Designing a minibinder against a Bacillota BFN domain-containing protein

The target was a BFN domain-containing protein from Bacillota.

Target sequence: MRISLLSIEGKTYPLVFSLNAAEQIEDEYIPVTKMVDCLLEPEKFKKNSISLVKDIVYIMICEGIRYCTRKEIKQQDGKELILDIPDKESLYEDIGYEDSGILTEAMYSTLVKSKKKESTTK

Starting binder: SIMEKKMKIAKFIMYFILELAKILLEEKGIDEQTYRDIKKELEENEDDMEETIEEVLEILREEAN

Modelled complex:
């Protein structure tokens, strides 16, 4: 399983998009429905998108922490990983709309790494 | 199957990311190369956004029953 990293205020979190992450998004129902509503209502999109991004990234962080804890991965790329599940509101306390790019890139990287790639023997 | 659901959820999130990236590109919150990479990833899909939305909504209806 390949992990992505997201650093917030000097703390580095692992991110994974696992089957369990997809199940949590599906079971929570609200993030998918809210995303559809945002896509259908462009005027509200900028206003409502950041909370949805935060929700999805939080799920990916929790799954990343679970994965790294199970596999005993304590560092990646020379950075120590946060392996205690953070409080969501505390995690994002200082993140505003201007940080949406960093969160968006983290989601993208995590989703790409969750896809199977032909890179081993060739 | 569970793996197919994961793939459909991932594709849907990628379309959401593309729409957000369009806005962020105009506001210089994401660079142009990252936007092009996201767009290229989605162009390899044969489904469009409306079809992807309907597929995800169908998954949610089946789970509710």
């Amino acid at each position: 399983m390949r992990i992505s990293l997201l650093s917030i205020e000097g703390k580095t979190y692992p991110l994974v998009f696992s089957l369990n992450a997809a199940e949590q998004i599906e079971d929570e129902y609200i993030p998918v429905t809210k995303m559809v509503d945002c896509l259908l209502e462009p005027e509200k999109f900028k206003k409502n998108s950041i909370s949805l991004v935060k929700d999805i990234v939080y799920i990916m962080i929790c799954e990343g922490i679970r994965y790294c804890t199970r596999k005993e991965i304590k560092q990646q790329d020379g950075k120590e990983l946060i392996l205690d599940i953070p409080d969501k509101e505390s995690l994002y306390e200082d993140i505003g709309y201007e940080d949406s790019g960093i969160l968006t890139e983290a989601m993208y990287s995590t989703l790409v790494k969750s896809k199977k790639k032909e890179s081993t023997t060739k | 199957s569970i793996m197919e659901k994961k793939m459909k959820i991932a594709k849907f999130i990628m379309y959401f990311i593309l729409e957000l990236a369009k806005i962020l590109l105009e506001e210089k919150g994401i660079d142009e190369q990252t936007y092009r990479d996201i767009k290229k990833e989605l162009e390899e899909n044969e489904d469009d956004m409306e079809e992807t939305i309907e597929e995800v909504l169908e998954i949610l209806r089946e789970e509710a029953n």

All structures and binding outcomes described here were predicted by computer, not measured.

Mutant 1. The starting binder served as the first working design. K6V shortened a lysine in its first helix that lay against target F17, S18, L19 and A22. The substitution was predicted to render the binder less potent. No reliable bound structure emerged, but valine may have been too short to cover the same patch. K6 stayed.

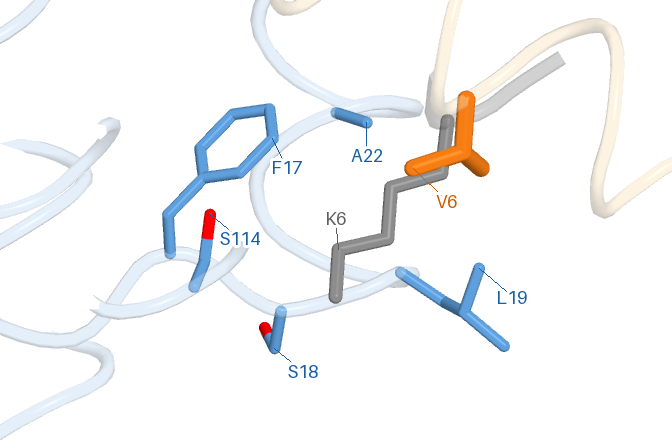
K6V near target F17, S18, L19 and A22, with the old side chain gray, the new one orange and target residues blue. Only one of the repeated predictions is pictured each time, with dashes for its possible hydrogen bonds; the discussion ignores those that don't recur across predictions.

Mutant 2. A10M/L24K changed two first-helix residues: A10 touched target F17, and L24 touched target T104. The binding outlook was computed to be negative, and the pair was dropped. The mutant could not be placed with confidence. Methionine might have crowded F17, or lysine might have put a charge where a hydrocarbon fitted better; neither was tested alone.

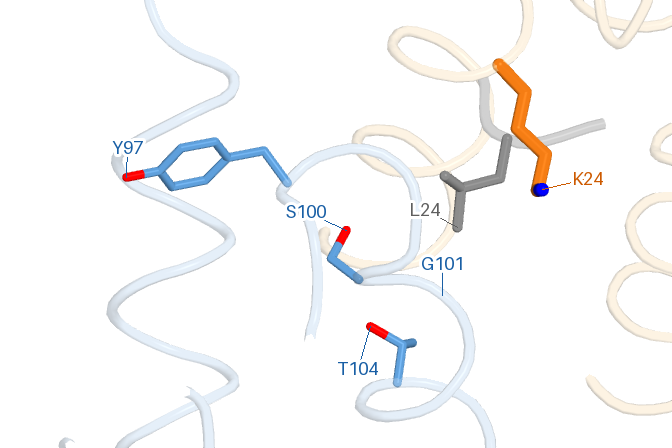
L24K with target Y97, S100, G101 and T104.

Mutant 3. I17M altered the middle of the first helix, where isoleucine met target M107 and Y108. Binding-wise, the variant was predicted to be impaired, so I17 remained. Its new contacts were uncertain. Methionine is also hydrophobic, which suggested that isoleucine's branched, less flexible shape mattered too.

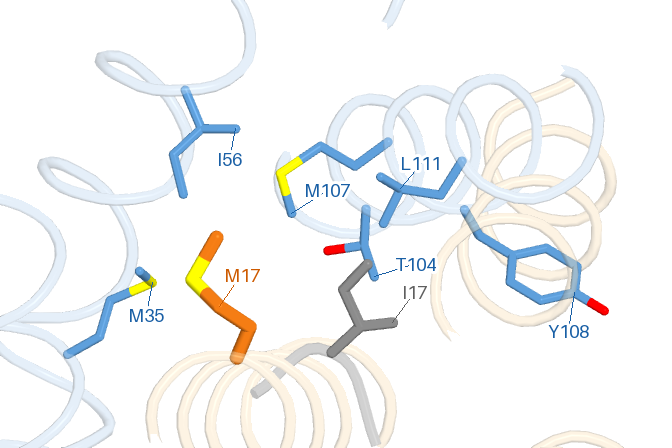
I17M overlaid on the working design's pose, with target I56, M107, Y108 and L111.

Mutant 4. E63R reversed the charge of a second-helix glutamate that sat against the similarly charged target E26. In the prediction, it left the binder less potent and was rejected. Replacing a repulsion with a possible salt bridge would ordinarily seem helpful, and without a dependable structure the result went unexplained.

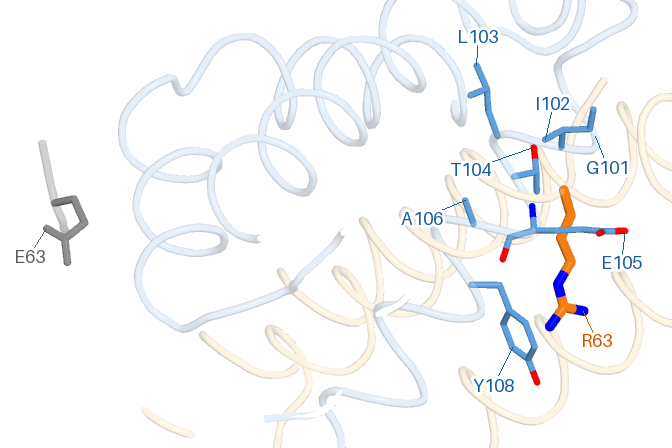
E63R overlaid on the working design's pose, with target T104, E105 and Y108.

Mutant 5. I2L/I13L exchanged two first-helix isoleucines for leucine. I2 had rested on target L19, and I13 on target F17 and L111. The predicted outlook for binding was unfavorable, and both isoleucines stayed. No clear binding arrangement was found. Moving a side chain's branch point can spoil a fit without changing its size, though either position could have been responsible.

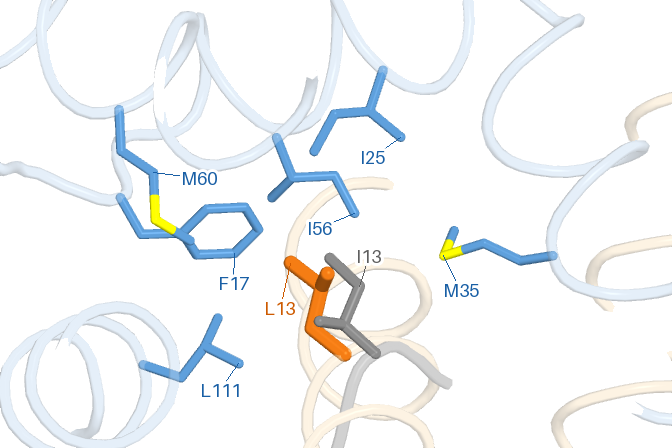
I13L overlaid on the working design's pose, with target F17, M35 and L111.

Mutant 6. T34Y put an aromatic ring in the second helix, where threonine contacted target E105. Modelled binding was impaired, and T34 was retained. The tyrosine's contacts could not be established, but it may have been too bulky to lie so near the target helix.

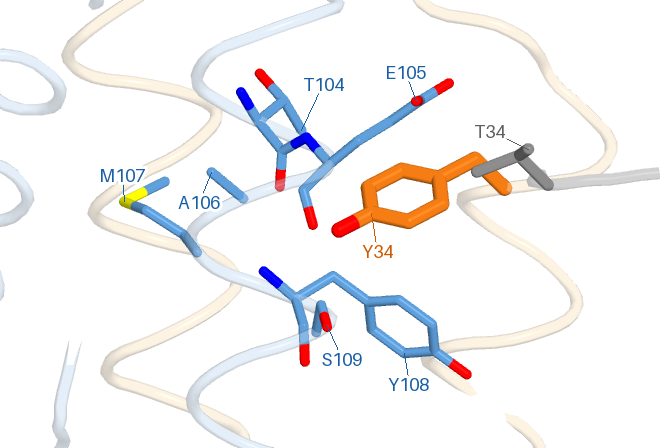
T34Y overlaid on the working design's pose, with target T104, E105 and Y108.

Mutant 7. F12D replaced a first-helix phenylalanine that nestled against target V32, M35, V36 and L39. The substitution was predicted to make the binder less potent and was discarded. The model gave no trustworthy complex. Aspartate probably suited this nonpolar patch poorly, since burying a carboxylate strips away its water without supplying a polar partner.

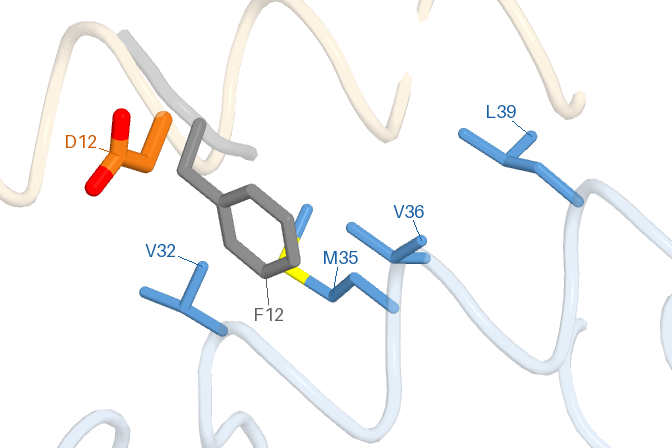
F12D with target V32, M35, V36 and L39.

Mutant 8. I30R changed the loop between the binder's helices, where isoleucine leaned on target E105. The computed binding outlook was negative, so the working design stood. Arginine could in principle have paired with that glutamate, but the mutant's placement was too uncertain to show such a pairing or explain the loss.

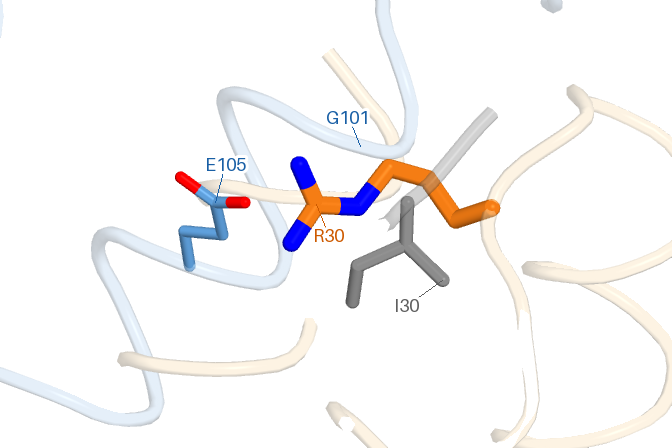
I30R overlaid on the working design's pose, with target G101 and E105.

Mutant 9. I9M/L60K altered one residue in each helix: I9 touched target A22, and L60 touched target V32. For predicted binding, the variant was impaired, and neither substitution was kept. No convincing pose emerged. A charged lysine beside the nonpolar V32 was one plausible cause, and the loss of isoleucine's compact shape was another.

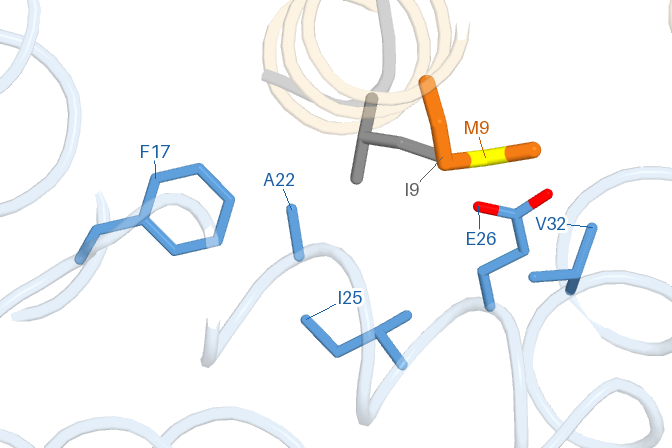
I9M with target A22, I25, E26 and V32.

Mutant 10. F12L returned to the phenylalanine facing target V32, M35, V36 and L39. It rendered the binder more potent in the prediction and entered the working design. Leucine kept the contacts with M35 and V36. Elsewhere, binder I13, F16 and I53 gained contacts with target M35, V53 and L40, respectively, while binder F16 lost target L39 and binder I23 lost target K46. A smaller side chain may have let its neighbors settle differently while preserving the hydrophobic character that aspartate had removed.

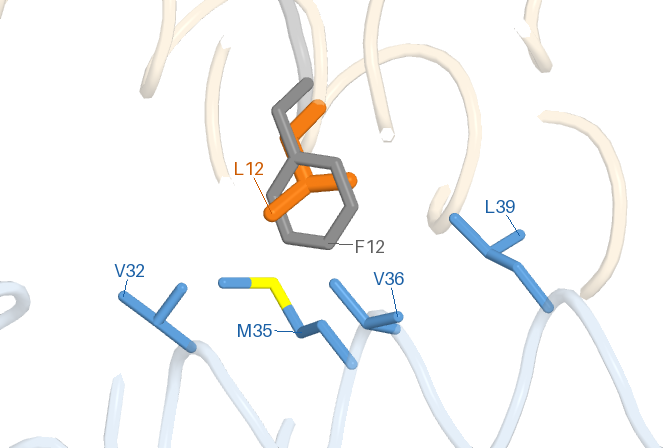
F12L with target V32, M35, V36 and L39.

Mutant 11. K28L/I30V changed a lysine at the end of the first helix, which had no consistent target partner, and the loop isoleucine beside target E105. The predicted binding outlook was positive, and both substitutions were carried forward. L28 lay against target Y97 and S100, whereas V30 made no lasting contact. The binder also shifted: its K6 left target F17 and formed a salt bridge with target E23, its M7 reached target L19, and its K5 lost a salt bridge to target E26. The added leucine packing could have helped, but its effect could not be separated from that of I30V.

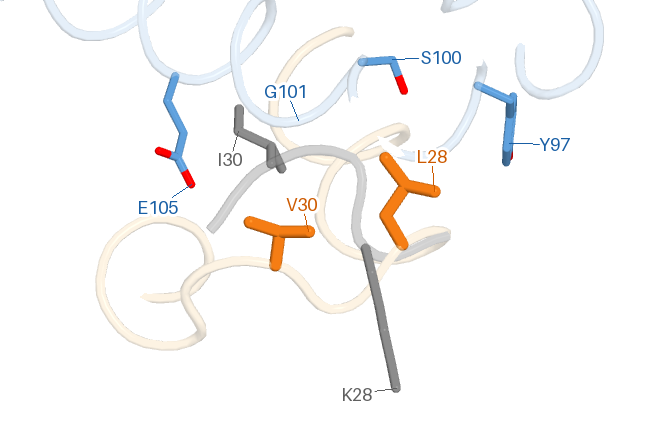
K28L/I30V with target Y97, S100, G101 and E105, the earlier binder overlaid on the new pose.

Mutant 12. E41Y replaced a second-helix glutamate that now formed a salt bridge with target K115. Binding-wise, the variant was predicted to be severely impaired, and E41 stayed. Tyrosine lay against K115 and hydrogen-bonded to it, while contacts from binder M3 to target L19 and from binder L24 to target I50 disappeared. A neutral hydrogen bond was apparently a poor replacement for the charge pair.

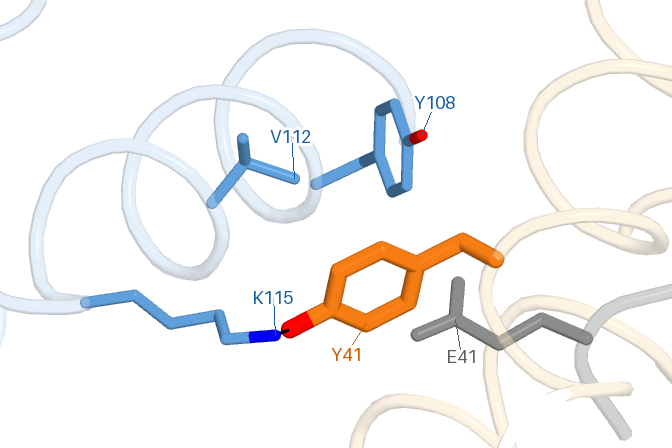
E41Y with target Y108, V112 and K115.

Mutant 13. E19M replaced a first-helix glutamate lying against target L39 and P42. The substitution was computed to render the binder more potent and joined the working design. Methionine touched the same two residues. Binder I23 gained target F45, while binder K6 lost target L19 and binder I13 lost target I25. The likely benefit was a better chemical match, because methionine could cover leucine and proline without holding a charge against them.

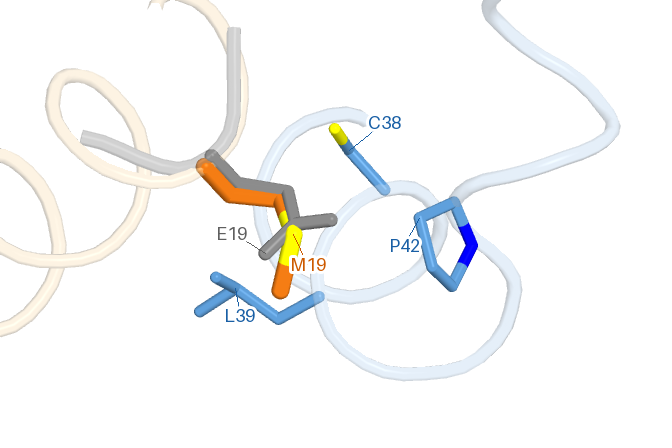
E19M with target C38, L39 and P42.

Mutant 14. A21S added a hydroxyl to a first-helix alanine that only grazed target T104, M107 and Y108. The predicted binding outlook was about neutral, and A21 was retained. Serine brushed the same residues just as lightly, suggesting that either small side chain fitted without contributing much.

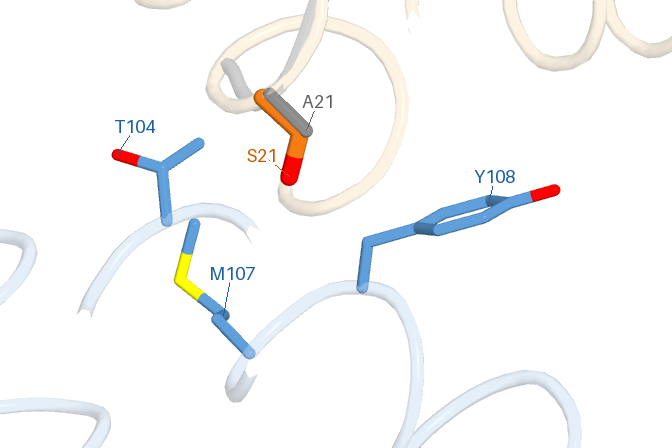
A21S with target T104, M107 and Y108.

Mutant 15. I9Y enlarged a first-helix residue that by now made only glancing contact with target E26 and V32. Modelled binding was greatly impaired, so I9 stayed. The complex could not be modelled reliably. Light contact need not mean spare room, and the ring may have been too large here. A preference for compact isoleucine would also fit the I9M/L60K result.

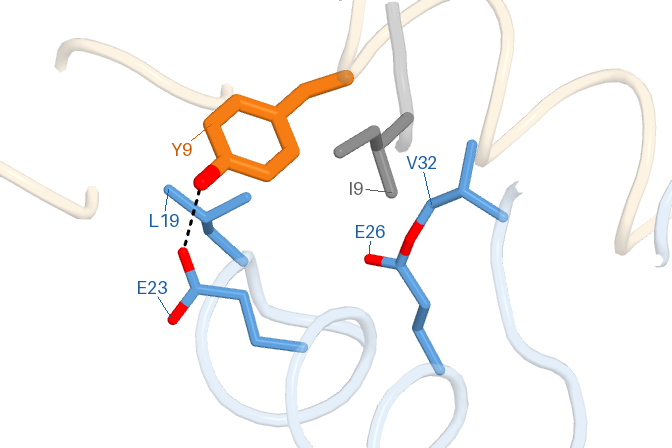
I9Y with target L19, E23, E26 and V32.

Mutant 16. L24F changed a first-helix leucine now surrounded by target S49, I50, V53 and T104. It was predicted to render the binder far less potent and was rejected. No dependable pose was obtained. The site probably accommodated leucine more easily than a broad, rigid ring.

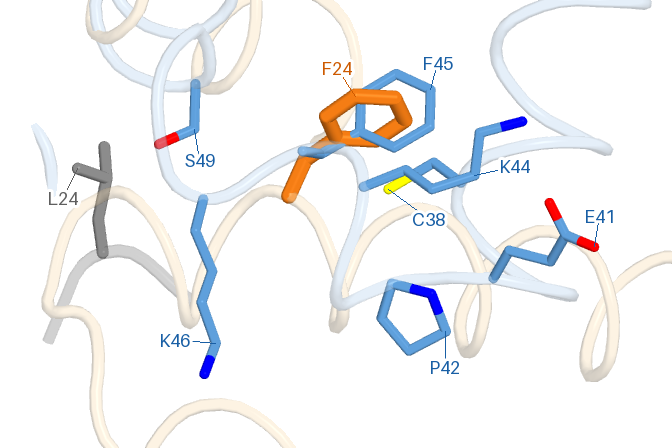
L24F overlaid on the working design's pose, with target P42, F45, K46 and S49.

Mutant 17. L24F/L25I combined the same substitution with a change to the next leucine, which touched target T104. The computed outlook was negative relative to the working design, and both leucines stayed. F24 kept target I50 and V53 but traded S49 and T104 for S100 and L103, while I25 still met T104. Among other changes, binder T34 moved from target Y108 to T104, and binder K6 lost its packing against target E23. The setback was smaller than with L24F alone, so I25 may have helped accommodate the ring, although leucine still seemed the better fit at 24.

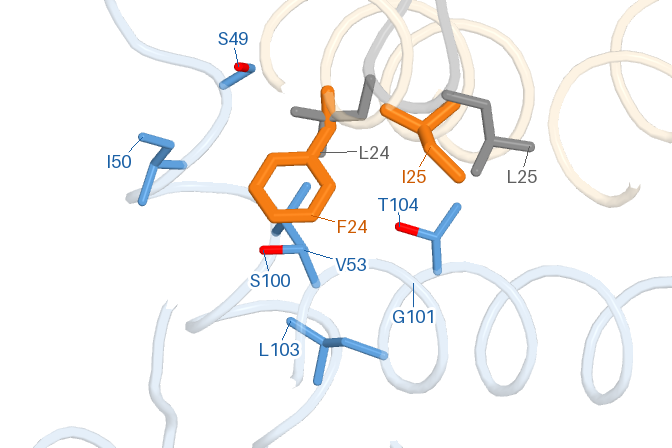
L24F/L25I with target S49, I50, V53, S100, L103 and T104.

Mutant 18. I17E introduced a charge where the binder's isoleucine sat among target F17, I56, M107 and L111. In binding terms, the variant was predicted to be badly impaired, and it was discarded. Its contacts remained unresolved, but burying a carboxylate in this hydrophobic cluster was probably costly. Together with I17M, this suggested that the site favored both nonpolar chemistry and a particular shape.

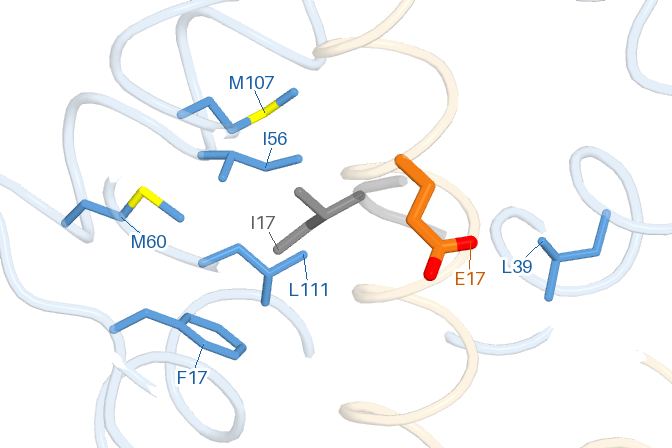
I17E overlaid on the working design's pose, with target F17, I56, M107 and L111.

The best design was mutant 13, which carried F12L/E19M/K28L/I30V. It was predicted to bind far better than the starting binder, and its interface was modelled with confidence.

Final binder: SIMEKKMKIAKLIMYFILMLAKILLEELGVDEQTYRDIKKELEENEDDMEETIEEVLEILREEAN

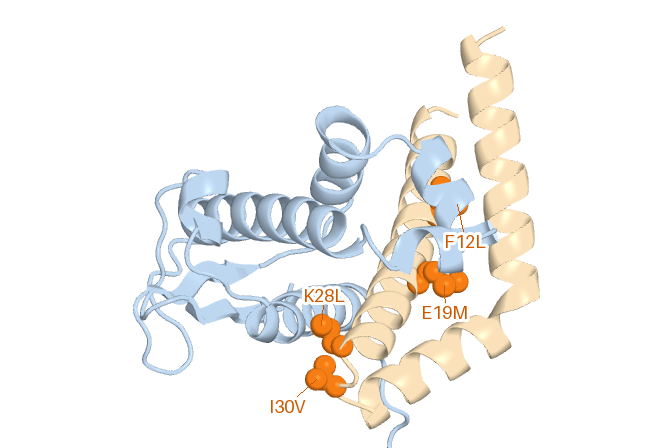
The whole final complex, with the target pale blue, the binder pale orange and the side chains of F12L/E19M/K28L/I30V as orange spheres.

Overall, the predictions favored a binder whose first helix presented a long, closely fitted hydrophobic face. At its center, binder I13 met target F17, A22 and M35; binder F16 met target I30, M35, C38 and I56; and binder I17 met target F17, I56, M107 and L111. Further along, binder L20 and L24 covered the region around target S49 and V53. The preferred side chains were leucine at 12, beside target V36 and L39, isoleucine at 17, methionine at 19, against target L39 and P42, and leucine at 24. Leucine at 28, near target S100, and valine at 30 were favored as a pair.

Around this face, binder K6, E27 and E41 formed salt bridges with target E23, K46 and K115, respectively, and the substitutions tried at 6 and 41 supported keeping those residues. The predictions argued against acidic side chains at binder positions 12 and 17, and against aromatic rings at 9, 24, 34 and 41. They also disfavored arginine at 30 or 63, despite the target glutamates nearby.